# Designing a minibinder for a Nocardia MmcQ/YjbR family protein

A surface that mixes carboxylates with hydrocarbon poses an awkward chemical problem. Covering the greasy parts is rewarding, but it also strips water from nearby charges, which then need new partners. This site, on an MmcQ/YjbR family DNA-binding protein from Nocardia, is such a surface: mostly helical, with glutamates and aspartates scattered around leucines, alanines and phenylalanines.

The target sequence: MAVIEDVSPLGAELERSYQVYVRGRLKFRVKQIVYVAFSLDETVMGFAFPREERAALIASEPHKFQMPSASDMRFNWIESDLAALDPTEAGELVVDAWRMVVPKKLSRAYDLTYPHGSV

The starting binder, 68 residues long: MSFEEKMKDAVARAFRRARWRSGGGDVDEDEVLAEALEAVGVSEDNEEALRIFKEEFDRLREIYAEHQ

Predicted structure:
Amino acid sequence: MAVIEDVSPLGAELERSYQVYVRGRLKFRVKQIVYVAFSLDETVMGFAFPREERAALIASEPHKFQMPSASDMRFNWIESDLAALDPTEAGELVVDAWRMVVPKKLSRAYDLTYPHGSV
Amino acid sequence: MSFEEKMKDAVARAFRRARWRSGGGDVDEDEVLAEALEAVGVSEDNEEALRIFKEEFDRLREIYAEHQ
Repeated sequence: MAVIEDVSPLGAELERSYQVYVRGRLKFRVKQIVYVAFSLDETVMGFAFPREERAALIASEPHKFQMPSASDMRFNWIESDLAALDPTEAGELVVDAWRMVVPKKLSRAYDLTYPHGSV
Repeated sequence: MSFEEKMKDAVARAFRRARWRSGGGDVDEDEVLAEALEAVGVSEDNEEALRIFKEEFDRLREIYAEHQ
């Protein structure tokens, strides 16, 4: 089971990424784009994910993934309970979310540095 | 987790990665099998793993087809 500390270093370590707190909630940003955000109690991770793919993911693993709040339904966004995730799995989801908000050449360079997709 | 639960989880994670690589297209079954077996640490000679793989892969393929 994952906790926020399993992924929070990635929010500062991934290229162009930085951490911010907004009203007590940790978020990871590239420029002005939030690609990961945590609930106030830090048990739920929201992250960038293709809107057209999320219904299938939730249906396939409903114990791990859930739809975002009504206000977030219009965005490329999904949520997961961290406790339902393995720490490595949580890291992979963060890196995938980051790939959505950076240029392809940057995500490709990351893949060359970490060729097994590990975090 | 039981072996069956570990195997199904490995298949689901491998399927998700393959879905990402294809940009939401067709998933390469052989690629998913290889990644799932490696994640659990068993070989393709493991008959129980192959049975679980086929069941879970077919389930996932049907779900993703329904949500296109």

All structures and binding effects here are model predictions, and none is an experimental finding.

At the start, the binder's first helix lies across the acidic part of the site, while its third rests on the target helix running from Ala55 to Ser60. Each step makes substitutions in the working design, the best binder so far, and is judged against it.

Step 1. The first substitution is R16Y. Binder Arg16 packs against target Leu57, Phe65 and Leu93 and forms salt bridges with Glu61 and Glu89, despite the like charge of nearby Lys64. The change is predicted to reduce affinity sharply and is dropped. The variant has no reliable placement on the target, so its contacts are unknown. Tyrosine offers hydrocarbon but no positive charge, which may leave the glutamates without a partner.

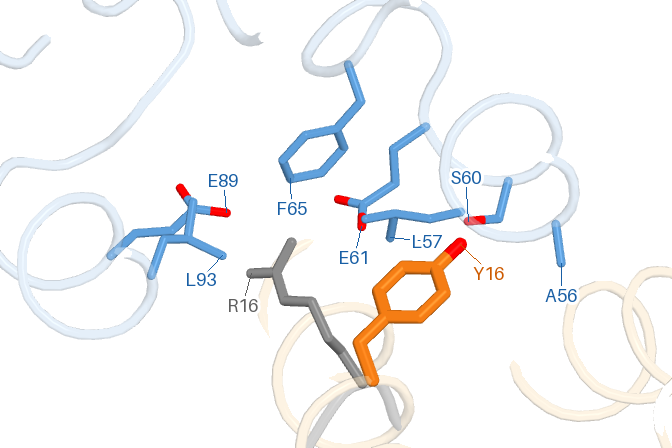
R16Y near target Leu57, Glu61 and Glu89, with the variant laid onto the earlier design's pose; the old side chain is gray, the new one orange and the target's residues blue. Throughout, dashed lines are the polar contacts of just the one model drawn; the text follows the consensus of the predictions, so the two can differ.

Step 2. R13Q and Y64F come together. Binder Arg13 pairs with target Asp86 and lies against Glu89, while binder Tyr64 rests on target Ala56. Following these substitutions, the modelled complex shows badly impaired binding, and neither is kept. Gln13 still touches Glu89 but offers Asp86 only a neutral hydrogen bond, and Phe64 spreads over Ala56, Leu57 and Ser60. The lost salt bridge is a plausible cause, though the effects cannot be separated.

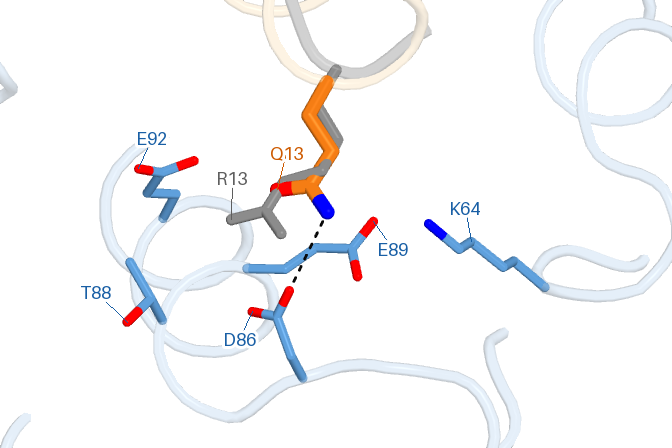
R13Q with target Asp86, Glu89 and Glu92.

Step 3. W20L replaces a binder tryptophan that lies against target Pro50, Asp96 and Met100. All told, the variant is predicted to bind more strongly, and it becomes the working design. Leu20 keeps Pro50 and Asp96, gives up Met100 and reaches Phe49. A compact, branched side chain may fit beside Phe49 and Pro50 better than a broad, flat ring.

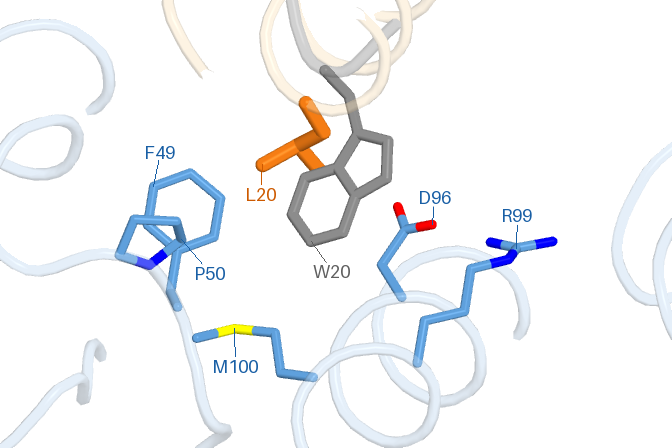
W20L with target Phe49, Pro50, Asp96 and Met100.

Step 4. D26P alters a binder loop and E35S the second helix. Neither original residue has a lasting contact with the target. If tested, the variant should come out about level with the working design, which stays as it is. The new residues also stay clear of the target, probably explaining the indifference.

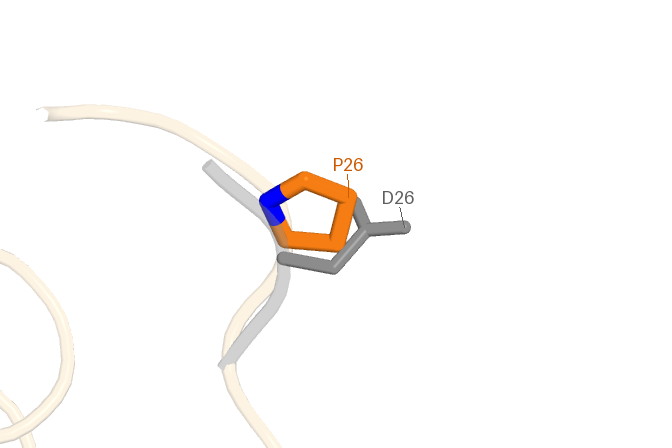
D26P, with no target residue close enough to be drawn.

Step 5. A10L in the binder's first helix is paired with E38R in its second. Again, neither original residue holds on to the target. The pair is likely an improvement, and both are carried forward. Leu10 makes no persistent contact, while Arg38 packs against target His116. That contact could help, as could a charge reversal near an acidic surface or firmer packing within the binder from leucine. Neither substitution can claim the credit alone.

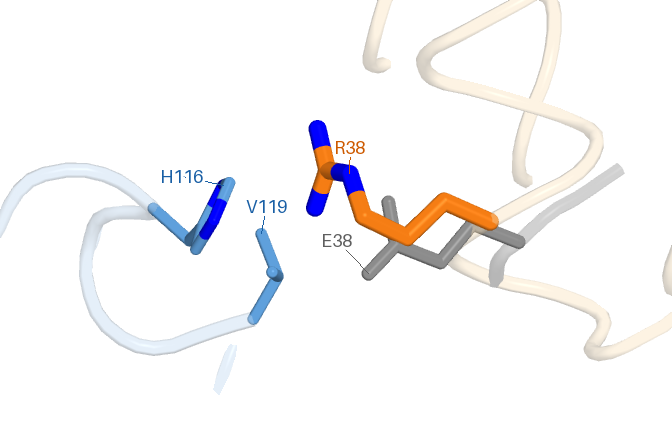
E38R with target His116 and Val119.

Step 6. R16A and L20Y change the binder arginine between target Glu61 and Glu89 and the leucine beside target Phe49 and Pro50. Of the working design and the variant, the better predicted binder is the working design, by a wide margin. Ala16 only grazes Leu57. Tyr20 packs on Asp96 and hydrogen-bonds to its backbone, but leaves Phe49 and Pro50. Binder Arg13 and Arg17 also lose their salt bridges to target Glu92, with Arg17 turning to Asp96. Either substitution could be costly, since both give up nonpolar packing.

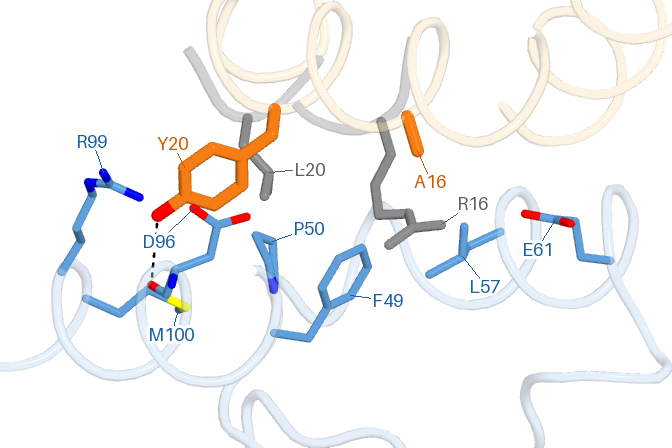
R16A and L20Y with target Phe49, Pro50, Leu57, Glu61 and Asp96.

Step 7. H67Y swaps a ring near the end of the binder's third helix, where histidine covers target Ala55 and Ala56. The change is predicted to be roughly neutral for affinity and is not adopted. Tyr67 keeps both alanines and adds Ala59. This shallow patch seems to accept either ring without rewarding the extra coverage.

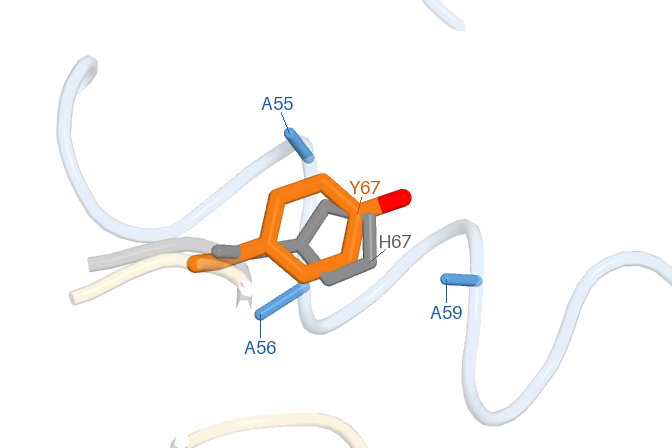
H67Y with target Ala55, Ala56 and Ala59.

Step 8. L20H replaces the binder leucine that meets target Phe49, Pro50 and Asp96. Following the substitution, the complex shows weaker predicted binding, so leucine stays. His20 touches only Asp96. Like tyrosine earlier, this polar ring loses Phe49 and Pro50, suggesting that those nonpolar neighbours are what make the position valuable.

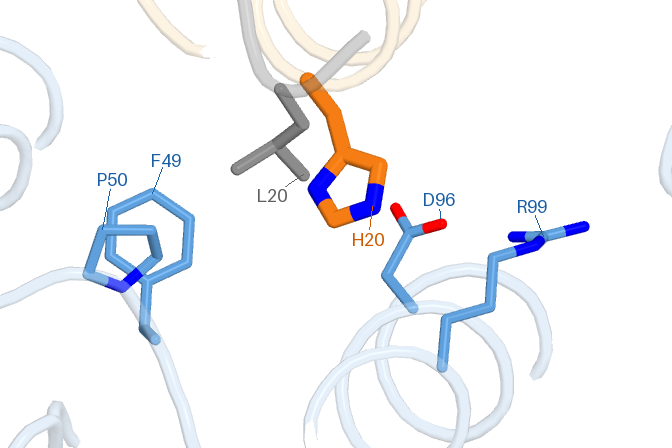
L20H with target Phe49, Pro50 and Asp96.

Step 9. R13F puts an aromatic ring in place of binder Arg13, which in the working design pairs with target Asp86 and Glu92 and packs on Glu89. The variant is expected to bind far more weakly and is set aside. Phe13 lies against Glu89 and Glu92 but cannot offset their charge, a likely source of the penalty. Nearby, binder Arg16 loses target Leu93, and binder Leu20 loses target Asp96.

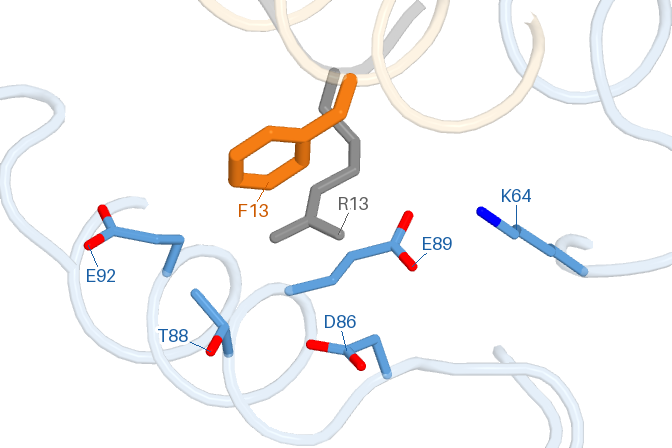
R13F with target Asp86, Glu89 and Glu92.

Step 10. R16W and R17P replace adjacent binder arginines, the first paired with target Glu61 and Glu89, the second with Glu92. In a test, the variant should fall far behind the working design, so both arginines remain. Trp16 packs on Phe49, Leu57, Leu93 and Asp96 without salt bridges, Pro17 has no lasting contact, and binder Leu20 slips off Pro50 and Asp96. Lost charge pairing may be responsible, and proline, lacking a backbone NH, could also distort the helix.

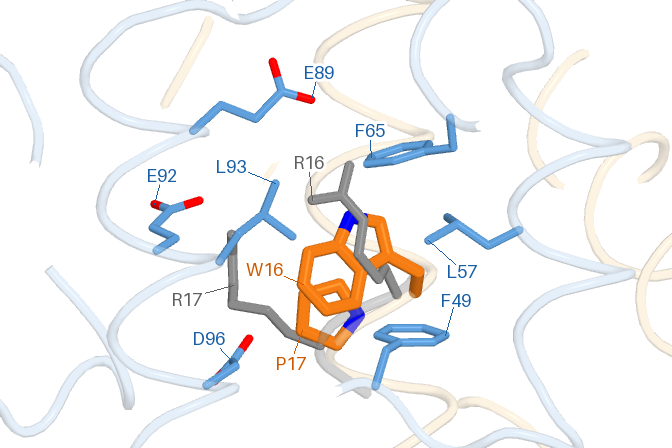
R16W and R17P with target Phe49, Leu57, Glu89, Glu92 and Leu93.

Step 11. R13K and R16H change the binder arginines that between them pair with target Glu61, Asp86, Glu89 and Glu92. The combination is likely a major setback and is discarded. Lys13 pairs with Asp86 and Glu89, but misses Glu92 and sits near the target's positive Lys64. His16 touches Leu57 and hydrogen-bonds to Ser60 and Glu61, losing Phe65, Leu93 and the salt bridges. Shorter reach may matter at either position, as may histidine's largely neutral state.

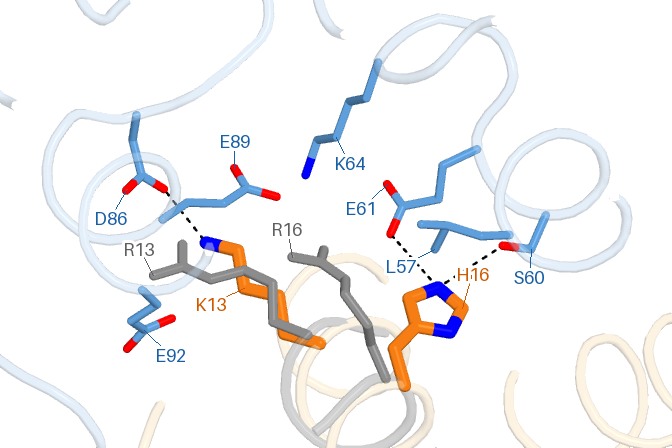
R13K and R16H with target Leu57, Glu61, Lys64, Asp86 and Glu89.

Step 12. L60R replaces a leucine in the binder's third helix that only brushes target Ser60. Between the working design and this variant, the prediction strongly favors the working design. Yet Arg60 hydrogen-bonds to Ser60 and both packs and pairs with Glu61, while binder Ala12 loses its contact with that glutamate. The contacts alone do not explain so large a drop. Perhaps leucine supports the binder's own core.

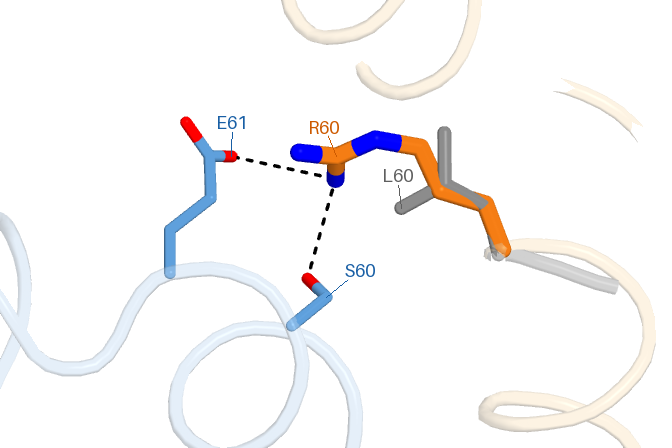
L60R with target Ser60 and Glu61.

Step 13. R13T puts a short, branched residue where the binder's arginine spans target Asp86, Glu89 and Glu92. The change is predicted to cut affinity steeply and is not kept. No dependable bound arrangement emerges. Threonine has neither arginine's reach nor its charge, and it suits helices less well, any of which could contribute.

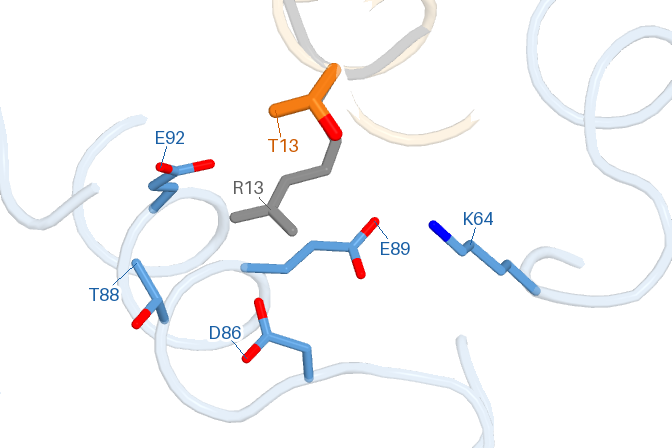
R13T near target Asp86, Glu89 and Glu92, with the variant laid onto the earlier design's pose.

Step 14. R19N alters the binder arginine that forms a salt bridge with target Glu53. With this substitution, the modelled complex shows impaired binding, and Arg19 is retained. Asn19 still hydrogen-bonds to Glu53, so the partner is the same, but a neutral amide apparently serves it less well than a cation.

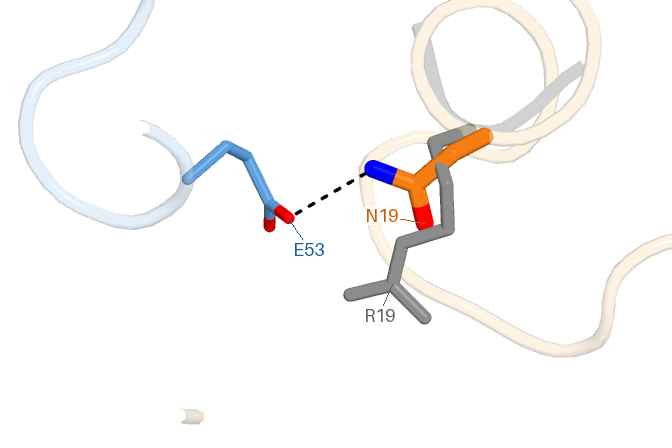
R19N with target Glu53.

Step 15. R16K is combined with R59L. Binder Arg16 sits among the target's leucines and glutamates, and binder Arg59 hydrogen-bonds to the backbone of target Ser60. Overall, the variant is predicted to bind much more weakly, and the working design stands. The complex has no trustworthy placement to inspect. Lysine keeps the charge but lacks arginine's flat, hydrogen-bonding head, while leucine's side chain cannot donate a hydrogen bond. Either loss might be to blame.

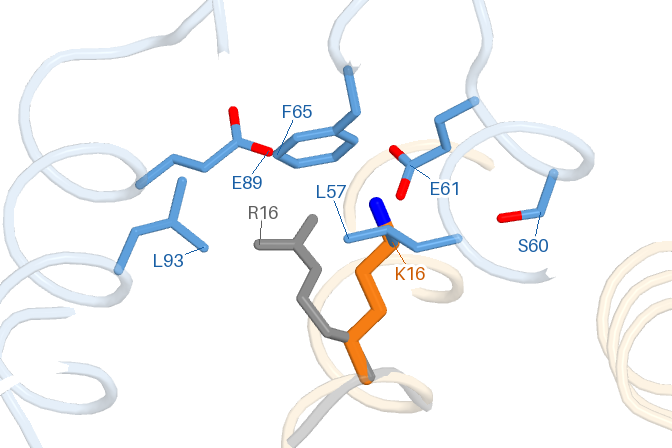
R16K near target Leu57, Glu61 and Glu89, with the variant laid onto the earlier design's pose.

Step 16. Y64N replaces the binder tyrosine resting on target Ala56. If tested, it should come out behind the working design, so it is left out. Asn64 makes only glancing contact with Glu53, Ala56 and Ser60. It is probably too small and polar to cover the alanine's methyl group.

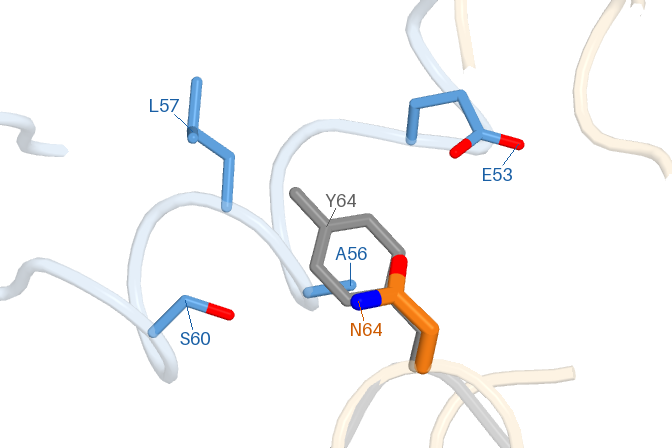
Y64N with target Glu53, Ala56 and Ser60.

Step 17. Y64M offers a flexible, nonpolar chain in place of the same binder ring over target Ala56. This is likely a setback, and tyrosine stays. Met64 still packs on Ala56, and binder Arg16 gains contact with target Phe49, so the contacts give no clear reason. A rigid ring may cover this surface better or help brace the binder's helices.

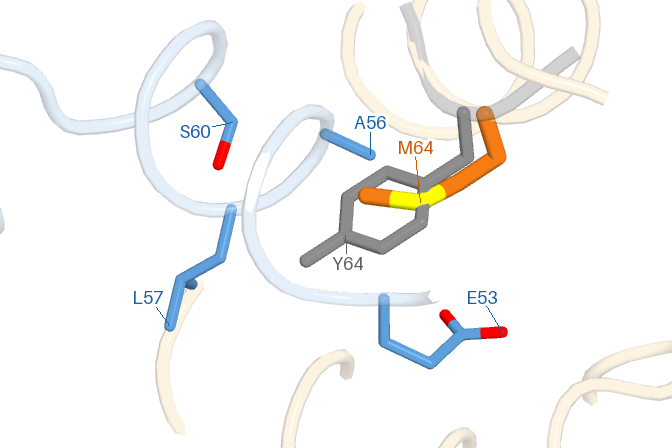
Y64M with target Ala56, Leu57 and Ser60.

The best design overall is the one from step 5, carrying A10L, W20L and E38R. It is predicted to bind far better than the starting binder, with a confidently modelled interface.

Its sequence: MSFEEKMKDLVARAFRRARLRSGGGDVDEDEVLAEALRAVGVSEDNEEALRIFKEEFDRLREIYAEHQ

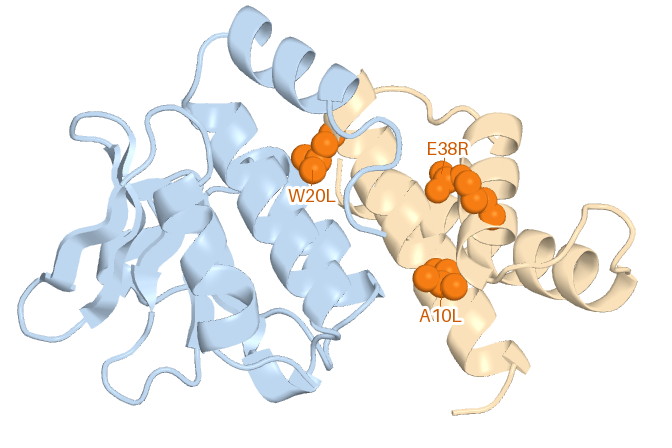
The final complex, with the target pale blue, the binder pale orange and the side chains that differ from the start shown as orange spheres.

For this target, the predictions favor a first helix that presents long, positive side chains. Binder Arg16 suits the mixed centre of the site, packing on target Leu57, Phe65 and Leu93 while pairing with Glu61 and Glu89. Binder Arg13 serves target Asp86 and Glu92. Every variant replacing either arginine fares far worse in the models, although lysine appears only alongside other substitutions. Binder Arg19 adds a useful charge opposite target Glu53, and Arg17 pairs with Glu92, though its worth is never isolated.

Beside target Phe49 and Pro50, the predictions favor a compact hydrophobe at binder position 20, with leucine ahead of tryptophan and histidine. On the third helix, they prefer tyrosine at 64 over target Ala56 and accept either histidine or tyrosine at 67. Leu10 and Arg38 are favored as a pair. They argue against neutral residues facing the acidic cluster, polar rings at 20, asparagine or methionine at 64, and arginine in place of binder Leu60, even though it makes a new salt bridge.